# Designing a minibinder for a cyclic-phosphate processing Receiver domain

The target is the cyclic-phosphate processing Receiver domain-containing protein from the Parcubacteria group.

Target sequence: MKIFLDDQAWGDVREARVPRGWRVAVNFAEFKALIEESYETGDKVEAISFDNDLGEGSGELIEGVEIMKWLSERYPEIFRPEVEITVHSENVEAKRNMLGKIKFWQERVDELIAAKDRPDPWNELKVK

Starting binder sequence: SEEELRELKEVLKDIILDRFRDAEEKGLEEFREEVEKIVKEYLEKIEKAESVKEALEAIQDFRNQMRDLGEYILEIREAEEQ

Predicted structure:
């Protein structure tokens, strides 16, 4: 699965062709649904392309930062090197800032996976 | 950077709170005080961390404390079944 995040509130500039075979998410809710679908169906996420200013088109304000925090908590393995994460923003400064945050999470992916891992006796406890 | 550390802290605190919710779902009422003590201690340690390394060490310590508590609870419940 390859995911293209773009709210398309920006008209003609955003009409640049979504690459062939990519799924489109226009907001955070749609992005979450695609990630959950990937895990439910086994269609692994191979690539994500972020827009740095995703958000006002659905009445829900979304920042790429909140998406990355959500991924880091719920699905940190998305930051493994097998997943190609890019930014398709026209704002050079915002693109650099977002790429820097992506790199921060990628450098810590193993620690985040370990922090989330629950193969301890706690998970064997049954509801009384 | 300070911003990245803040974002990491938010993620790690959410991980801690998710473990607390798991304890509530498992119906561990008789151990609630022990769970709450660990959760509160490590939420504070994460918040006070001054580096990424310090925060990551704290979450590892949290995992170890929760594992030890889980082993204790499991032993008690298994003894009660005998």
């Amino acid at each position: 699965m390859k995911i293209f995040l773009d709210d398309q509130a920006w008209g003609d500039v955003r009409e640049a062709r979504v690459p062939r075979g990519w799924r489109v998410a226009v907001n955070f809710a749609e992005f979450k649904a695609l990630i959950e679908e990937s895990y439910e169906t086994g269609d692994k996420v191979e690539a994500i392309s972020f827009d740095n200013d995703l958000g006002e088109g659905s009445g829900e304000l979304i920042e790429g930062v909140e998406i990355m925090k959500w991924l880091s908590e719920r699905y940190p393995e998305i930051f493994r090197p097998e997943v190609e994460i890019t930014v398709h923003s026209e704002n050079v400064e915002a693109k650099r800032n977002m790429l820097g945050k992506i790199k921060f999470w990628q450098e810590r992916v193993d620690e985040l996976i370990a922090a989330k891992d629950r193969p301890d006796p706690w998970n064997e406890l049954k509801v009384k | 950077s300070e911003e990245e550390l803040r974002e990491l802290k938010e993620v790690l605190k959410d991980i801690i709170l998710d473990r607390f919710r798991d304890a509530e779902e498992k119906g561990l009422e008789e151990f609630r005080e022990e769970v709450e003590k660990i959760v509160k201690e490590y939420l504070e340690k994460i918040e006070k961390a001054e580096s990424v390394k310090e925060a990551l060490e704290a979450i590892q310590d949290f995992r170890n404390q929760m594992r030890d508590l889980g082993e204790y609870i499991l032993e008690i419940r298994e003894a009660e079944e005998q």

All structures and binding effects here are computed predictions, not experimental findings.

## Helix 1 and the target's lysines

Trial 1 makes the binder substitutions E7F and R19K. E7 touches the target's V65 and K69 and forms a salt bridge with K101, while R19 lies against R118 and pairs with D120. Is the variant predicted to bind more tightly than the starting design?

Prediction: No, binding is far weaker, and no reliable complex emerges. Removing an acid from between two lysines may be costly, though R19K could contribute.

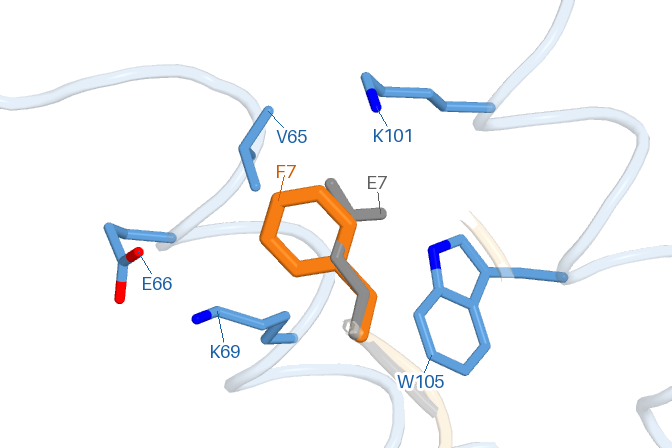
E7F near the target's V65, K69 and K101, with the old side chain gray, the new one orange and target residues blue. Dashes in these pictures mark polar contacts in a single prediction; only those that persist from model to model count as bonds in the text.

Trial 2 tries L8Y, D22E and E71R. L8 rests on the target's F104 and W105, D22 hydrogen-bonds to W122, and E71 touches P121. Does this help or harm predicted binding?

Prediction: It harms it greatly, leaving the binder's placement uncertain. Tyrosine may crowd the aromatic patch, but any of the three could be responsible.

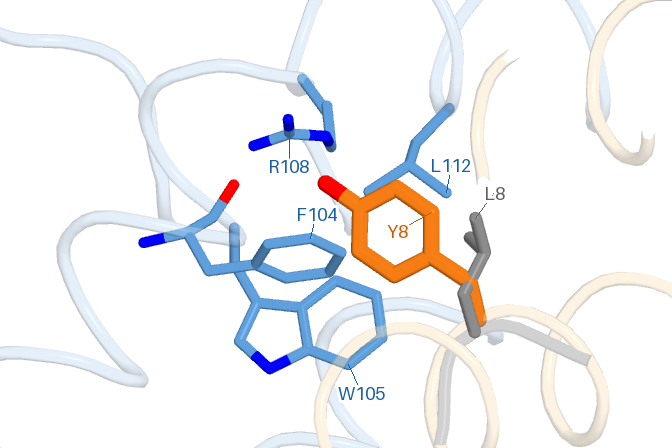
L8Y beside the target's F104 and W105.

Trial 3 introduces E4D and E10H. E4 lies on the target's F104, and E10 pairs with K69. Should we expect a gain of binding?

Prediction: No, the effect is about neutral. D4 keeps F104 and adds a salt bridge to the target's K101, while H10 finds no stable partner. Gain and loss may cancel. The starting sequence remains the working design.

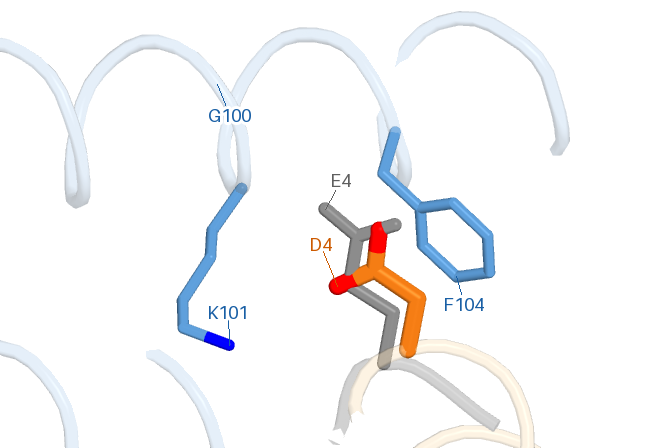
E4D beside the target's K101 and F104.

## The target's W122 loop and F104 patch

Trial 4 combines R19Y and I59M. R19 pairs with the target's D120 but sits close to the like-charged R118, and I59 touches A115. Is predicted binding affected?

Prediction: It seems so: binding improves. Y19 lies against the target's R118 and W122, and M59 stays on A115. A neutral ring plausibly relieves repulsion while offering both loop residues a flat surface, although methionine may also help. Both substitutions enter the working design.

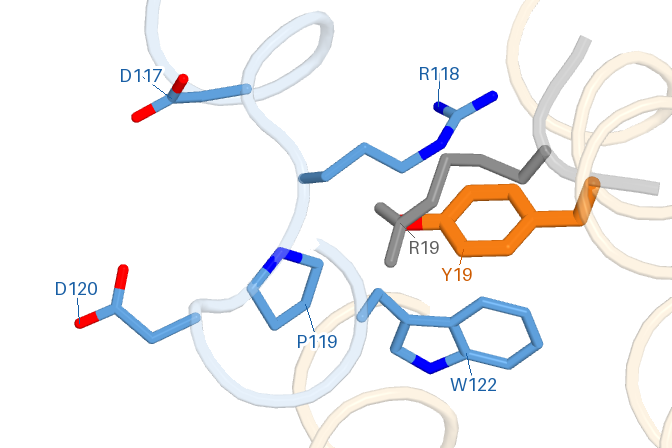
R19Y among the target's R118, D120 and W122.

Trial 5 tests L8Q and E71Q, at the residues touching the target's F104 and W105, and its P121, respectively. Could these boost modelled affinity?

Prediction: No, they likely reduce it sharply, and no dependable binding arrangement is found. Polar glutamine may suit the aromatic patch poorly, but position 71 has again changed alongside position 8.

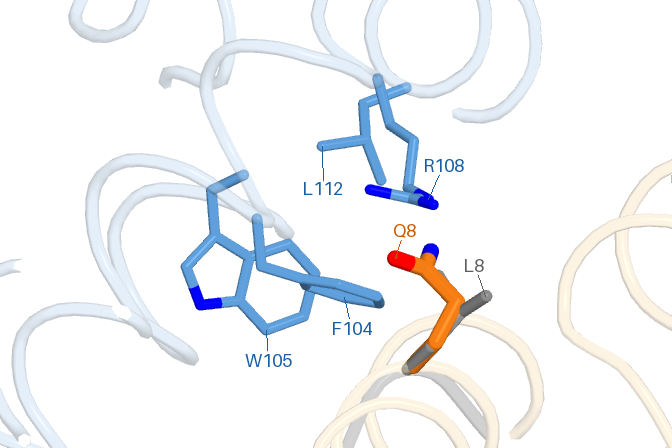
L8Q beside the target's F104 and W105.

Trial 6 makes E7Q and E25M. E7 now touches the target's K69 and W105 and pairs with K101, whereas E25 only grazes V127. Is predicted binding preserved, improved or reduced?

Prediction: Greatly reduced. The binder shifts, neither new residue holds a contact, and its E3 loses the target's K101. Glutamine is nearly glutamate's shape without the charge, which suggests that the charge at position 7 helps anchor helix 1.

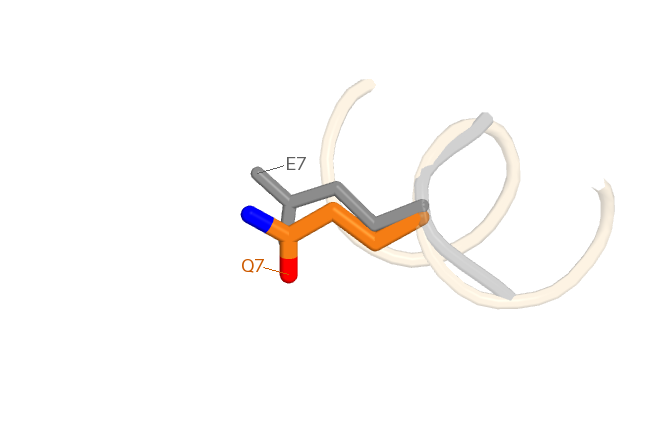
E7Q, with no target residue near enough to be drawn.

Trial 7 brings V52D, M59D and M66I to helix 3. V52 meets the target's F104 and R108, M59 meets A115, and M66 meets W122. Is binding expected to be tighter than in the working design?

Prediction: No, it is much weaker, with no trustworthy complex. Aspartates at two nonpolar contacts probably give up water for little return, and they can also destabilize a helix.

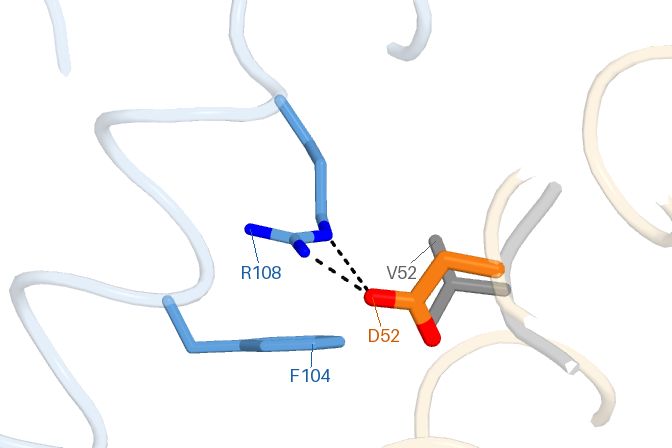
V52D beside the target's F104 and R108.

## The binding face of helix 1

Trial 8 pairs E7D with I15M. E7 contacts the target's K69, W105 and K101, and I15 touches A115 and K116. Do they help or harm modelled binding?

Prediction: They help. D7 stays against the target's K69 and W105, now making its salt bridge with K69, and M15 extends to E73 while keeping its earlier partners. A well-placed charge, a longer flexible side chain, or both may explain the gain. Both are carried forward.

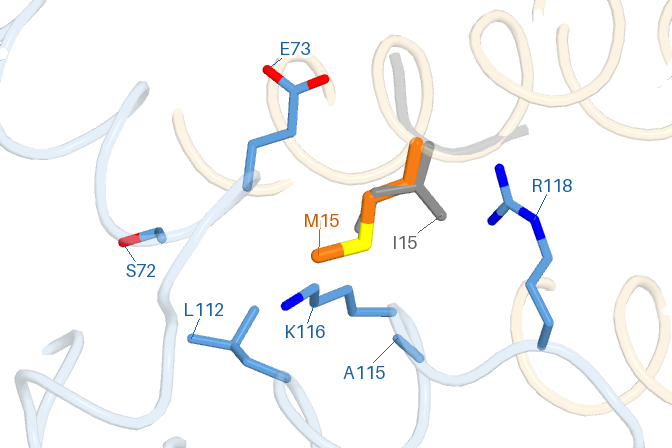
I15M among the target's E73, A115 and K116.

Trial 9 introduces E4I and L8E. Both original residues touch the target's F104, and L8 also touches W105. Is this a predicted gain-of-binding variant?

Prediction: No, it loses heavily, and the binder has no convincing placement. A charge against aromatic rings is a plausible cause. Every replacement of L8 so far is more polar and accompanies a large loss, though none is tested alone.

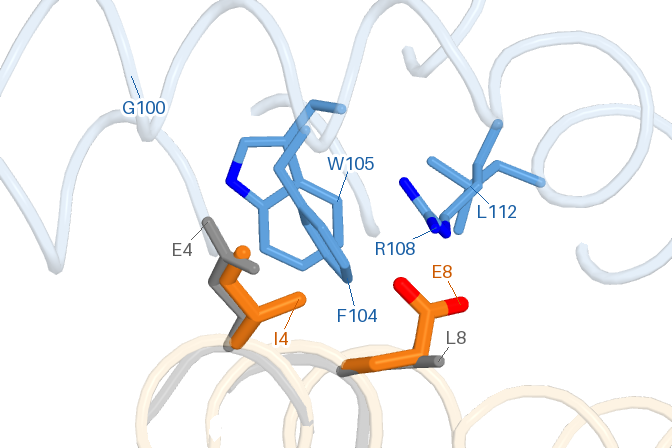
E4I and L8E near the target's F104 and W105.

Trial 10 tries Y19K and D22S. Y19 rests on the target's R118 and W122, while D22 pairs with R118 and hydrogen-bonds to W122. Does computed binding change?

Prediction: It appears to: binding weakens. K19 only brushes the loop, and S22 trades its predecessor's contacts for a hydrogen bond to the target's D120. Losing the ring and restoring a positive charge near R118 probably both count against it.

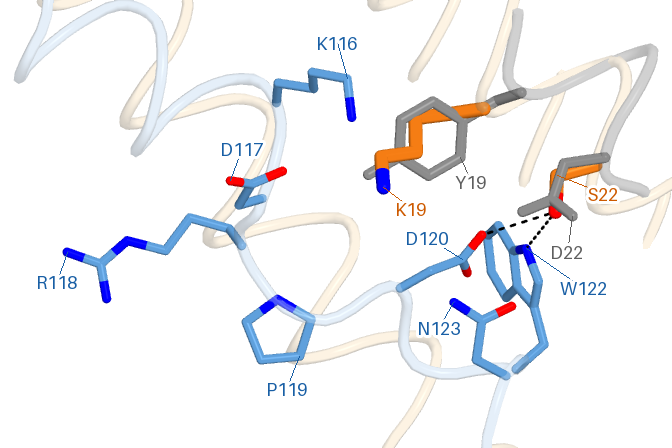
Y19K and D22S beside the target's R118, D120 and W122.

Trial 11 makes V11Y, L74I and R77K. V11 nestles among the target's K69, S72, E73 and W105. The binder's L74 touches target L125, and R77 reaches K128 and the backbone of K126. Could predicted affinity rise?

Prediction: No, it likely falls steeply, and the complex cannot be placed reliably. Tyrosine may be too large for valine's enclosed site, although the helix 3 changes could matter too.

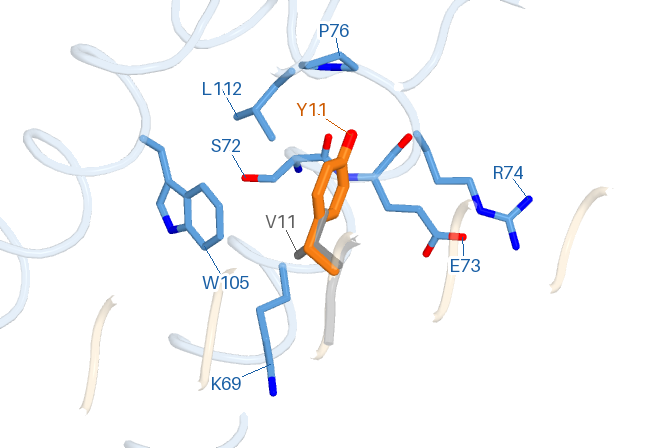
V11Y among the target's K69, S72, E73 and W105.

## Both helices around the target's W105 and L112

Trial 12 combines E4D, E10D and L56F. E4 touches the target's F104, E10 pairs with K69 but lies near the acidic E66, and L56 touches E111. Is modelled binding preserved, improved or reduced?

Prediction: Improved. D4 again pairs with the target's K101, and the shorter D10 keeps K69 while avoiding E66. F56 spreads across R108, E111 and L112, where its ring can cover a leucine and the nonpolar stems of charged residues. Each is a plausible contributor, and all three join the working design.

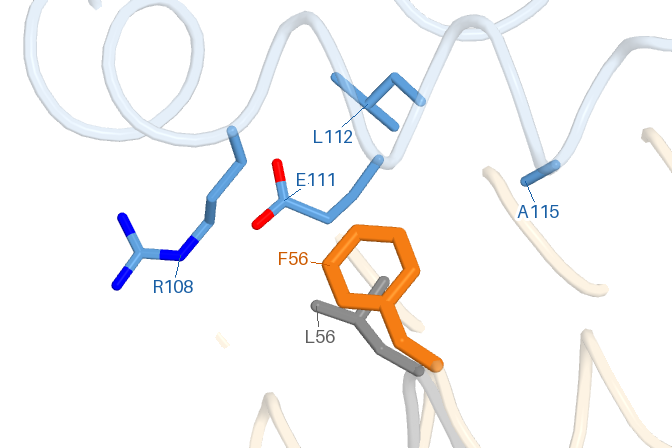
L56F against the target's R108, E111 and L112.

Trial 13 tests D7R and E25L. D7 now pairs with both K69 and K101 of the target and touches W105, while E25 skims V127. Is tighter binding predicted?

Prediction: No, binding is weaker. R7 touches the target's V65 and W105 but puts positive charge near K101, which also loses its salt bridge to the binder's D4. L25 adds little contact. The charge reversal is the likelier cause.

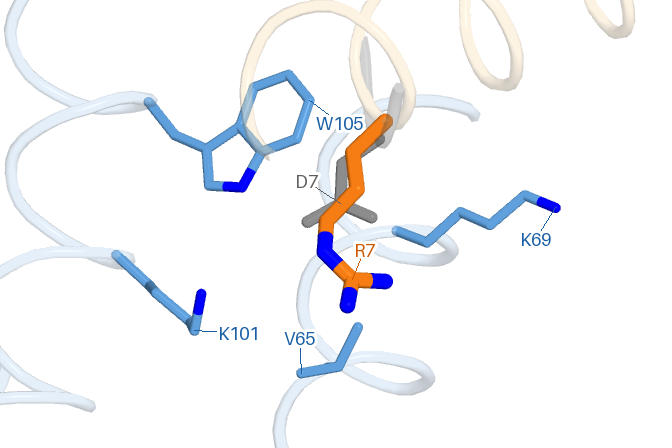
D7R among the target's V65, K69, K101 and W105.

Trial 14 makes M15F, G70R and E75K. M15 touches the target's E73, A115 and K116, G70 is just within reach of P121, W122 and L125, and E75 has no lasting partner. Is the expected effect helpful or harmful?

Prediction: Harmful. F15 keeps the same partners, R70 touches the target's P121 and pairs with E124, and K75 stays free. However, the binder's D22 loses its salt bridge and hydrogen bond, and its K26 leaves target L125. Added bulk may disturb the fit, but the contacts single out no cause.

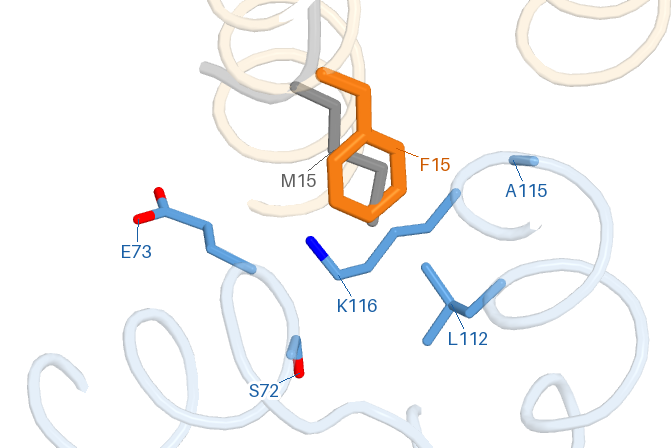
M15F among the target's E73, A115 and K116.

Trial 15 introduces D10Q and F56R. D10 pairs with the target's K69, and F56 covers R108, E111 and L112. Should we expect a gain of binding?

Prediction: No, there is a large loss, with no reliable complex. Arginine would replace a nonpolar ring with a charge near the target's R108. That seems the stronger suspect, since trial 3 tolerates losing the acid at position 10.

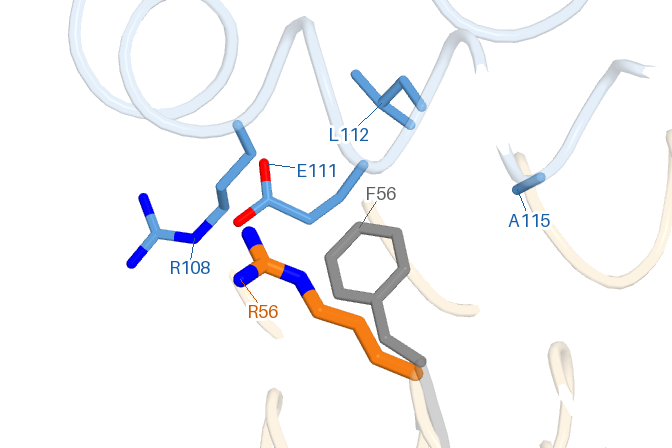
F56R beside the target's R108, E111 and L112.

## From the target's E73 to its C-terminal loop

Trial 16 tries V11K, D18E and A23G. V11 sits among the target's K69, S72, E73 and W105, D18 lies near the like-charged E73, and A23 grazes W122. Is predicted binding affected?

Prediction: It seems so: binding weakens greatly. K11 hydrogen-bonds to the target's S72, but the binder's D7 and D10 lose contacts with K69. E18 only skims R118, and G23 holds no contact. Like tyrosine, lysine may be too large here, and glycine may loosen the helix.

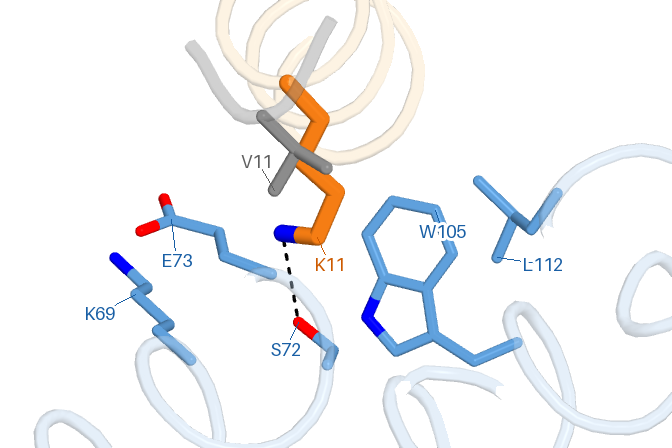
V11K among the target's K69, S72, E73 and W105.

Trial 17 pairs M15T with K26F. M15 spans the target's E73, A115 and K116, and K26 touches L125. Could these boost computed affinity?

Prediction: No, they likely reduce it. F26 touches the target's L125 and K126, but T15 scarcely reaches its neighbors, and the binder's D22 and R77 lose hydrogen bonds. Threonine is probably too short to fill methionine's space.

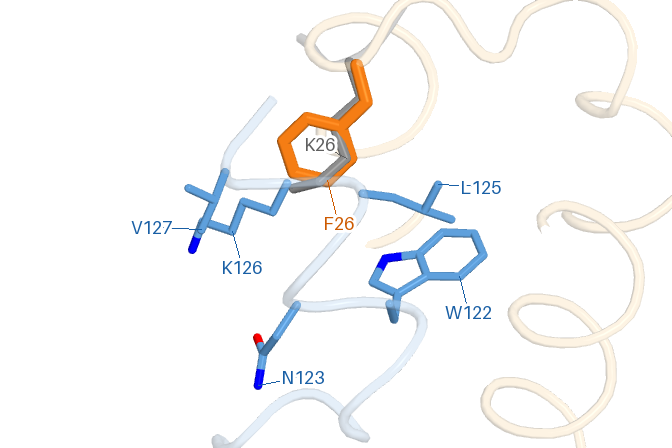
K26F beside the target's L125 and K126.

Trial 18 makes R21W and R67K. R21 lies near the target's like-charged R74, and R67 touches P119. Is predicted binding preserved, improved or reduced?

Prediction: Roughly preserved. W21 finds no stable partner, and K67 touches the target's P119 and P121. Both positions may be peripheral, and neither substitution is kept.

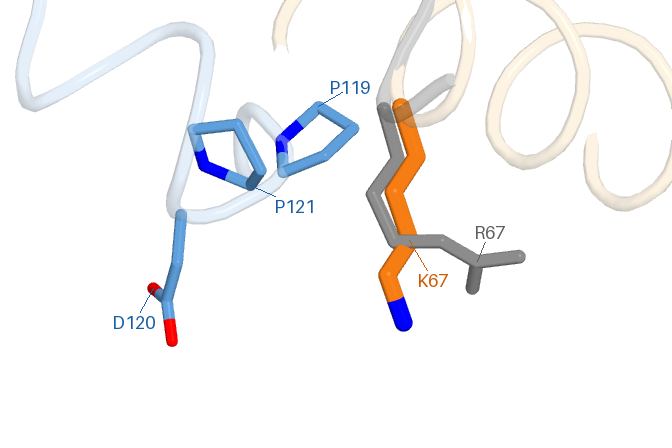
R67K beside the target's P119 and P121.

Trial 19 tests D22T and V52L. D22 pairs with the target's R118 and hydrogen-bonds to W122, while V52 touches F104 and R108. Is the variant modelled to bind more tightly?

Prediction: No, binding is essentially unchanged. T22 hydrogen-bonds to the target's R118 and lies against W122, and L52 keeps valine's partners. The binder's K26 and M66 gain hydrogen bonds, perhaps offsetting L8's lost contacts with the aromatic patch. The working design stays as it is.

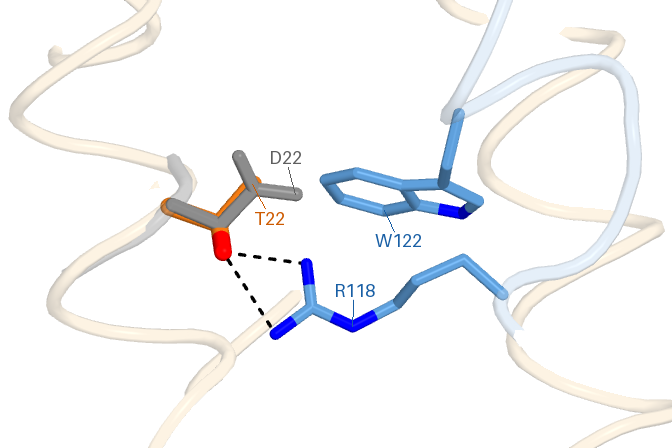
D22T beside the target's R118 and W122.

## The whole interface

The best design is that of trial 12, carrying E4D, E7D, E10D, I15M, R19Y, L56F and I59M. It is predicted to bind far better than the start, with a confidently modelled interface.

Final binder sequence: SEEDLRDLKDVLKDMILDYFRDAEEKGLEEFREEVEKIVKEYLEKIEKAESVKEAFEAMQDFRNQMRDLGEYILEIREAEEQ

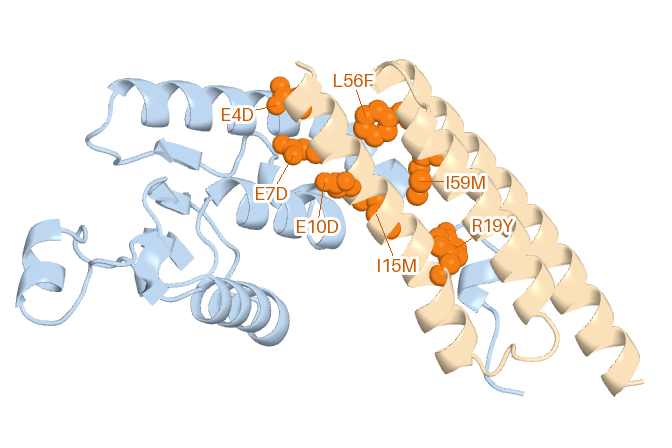
The final complex, with the target pale blue, the binder pale orange and side chains that differ from the start as orange spheres.

Because substitutions always come in groups, the preference at each position is an inference. The predictions favor acids early in helix 1, with the binder's E3, D4, D7 and D10 facing the target's K69 and K101. Position 7 appears to need its charge most. Beside these, they favor leucine at 8 against the target's F104 and W105, and a compact valine at 11.

Further along, they favor flexible methionine at 15 and tyrosine at 19 against the target's R118 and W122. Position 22 seems to accept aspartate or threonine, each engaging both of those residues.

On helix 3, they favor nonpolar side chains: valine or leucine at 52, phenylalanine at 56 over the target's R108, E111 and L112, and methionine at 59 on A115. The binder's M66, L69, I73 and L74 cover the target's W122 and L125, though their roles are little tested.

The predictions argue against removing the acid at 7, polar residues at 8, large ones at 11, threonine or phenylalanine at 15, lysine at 19, and charges at 52, 56 or 59.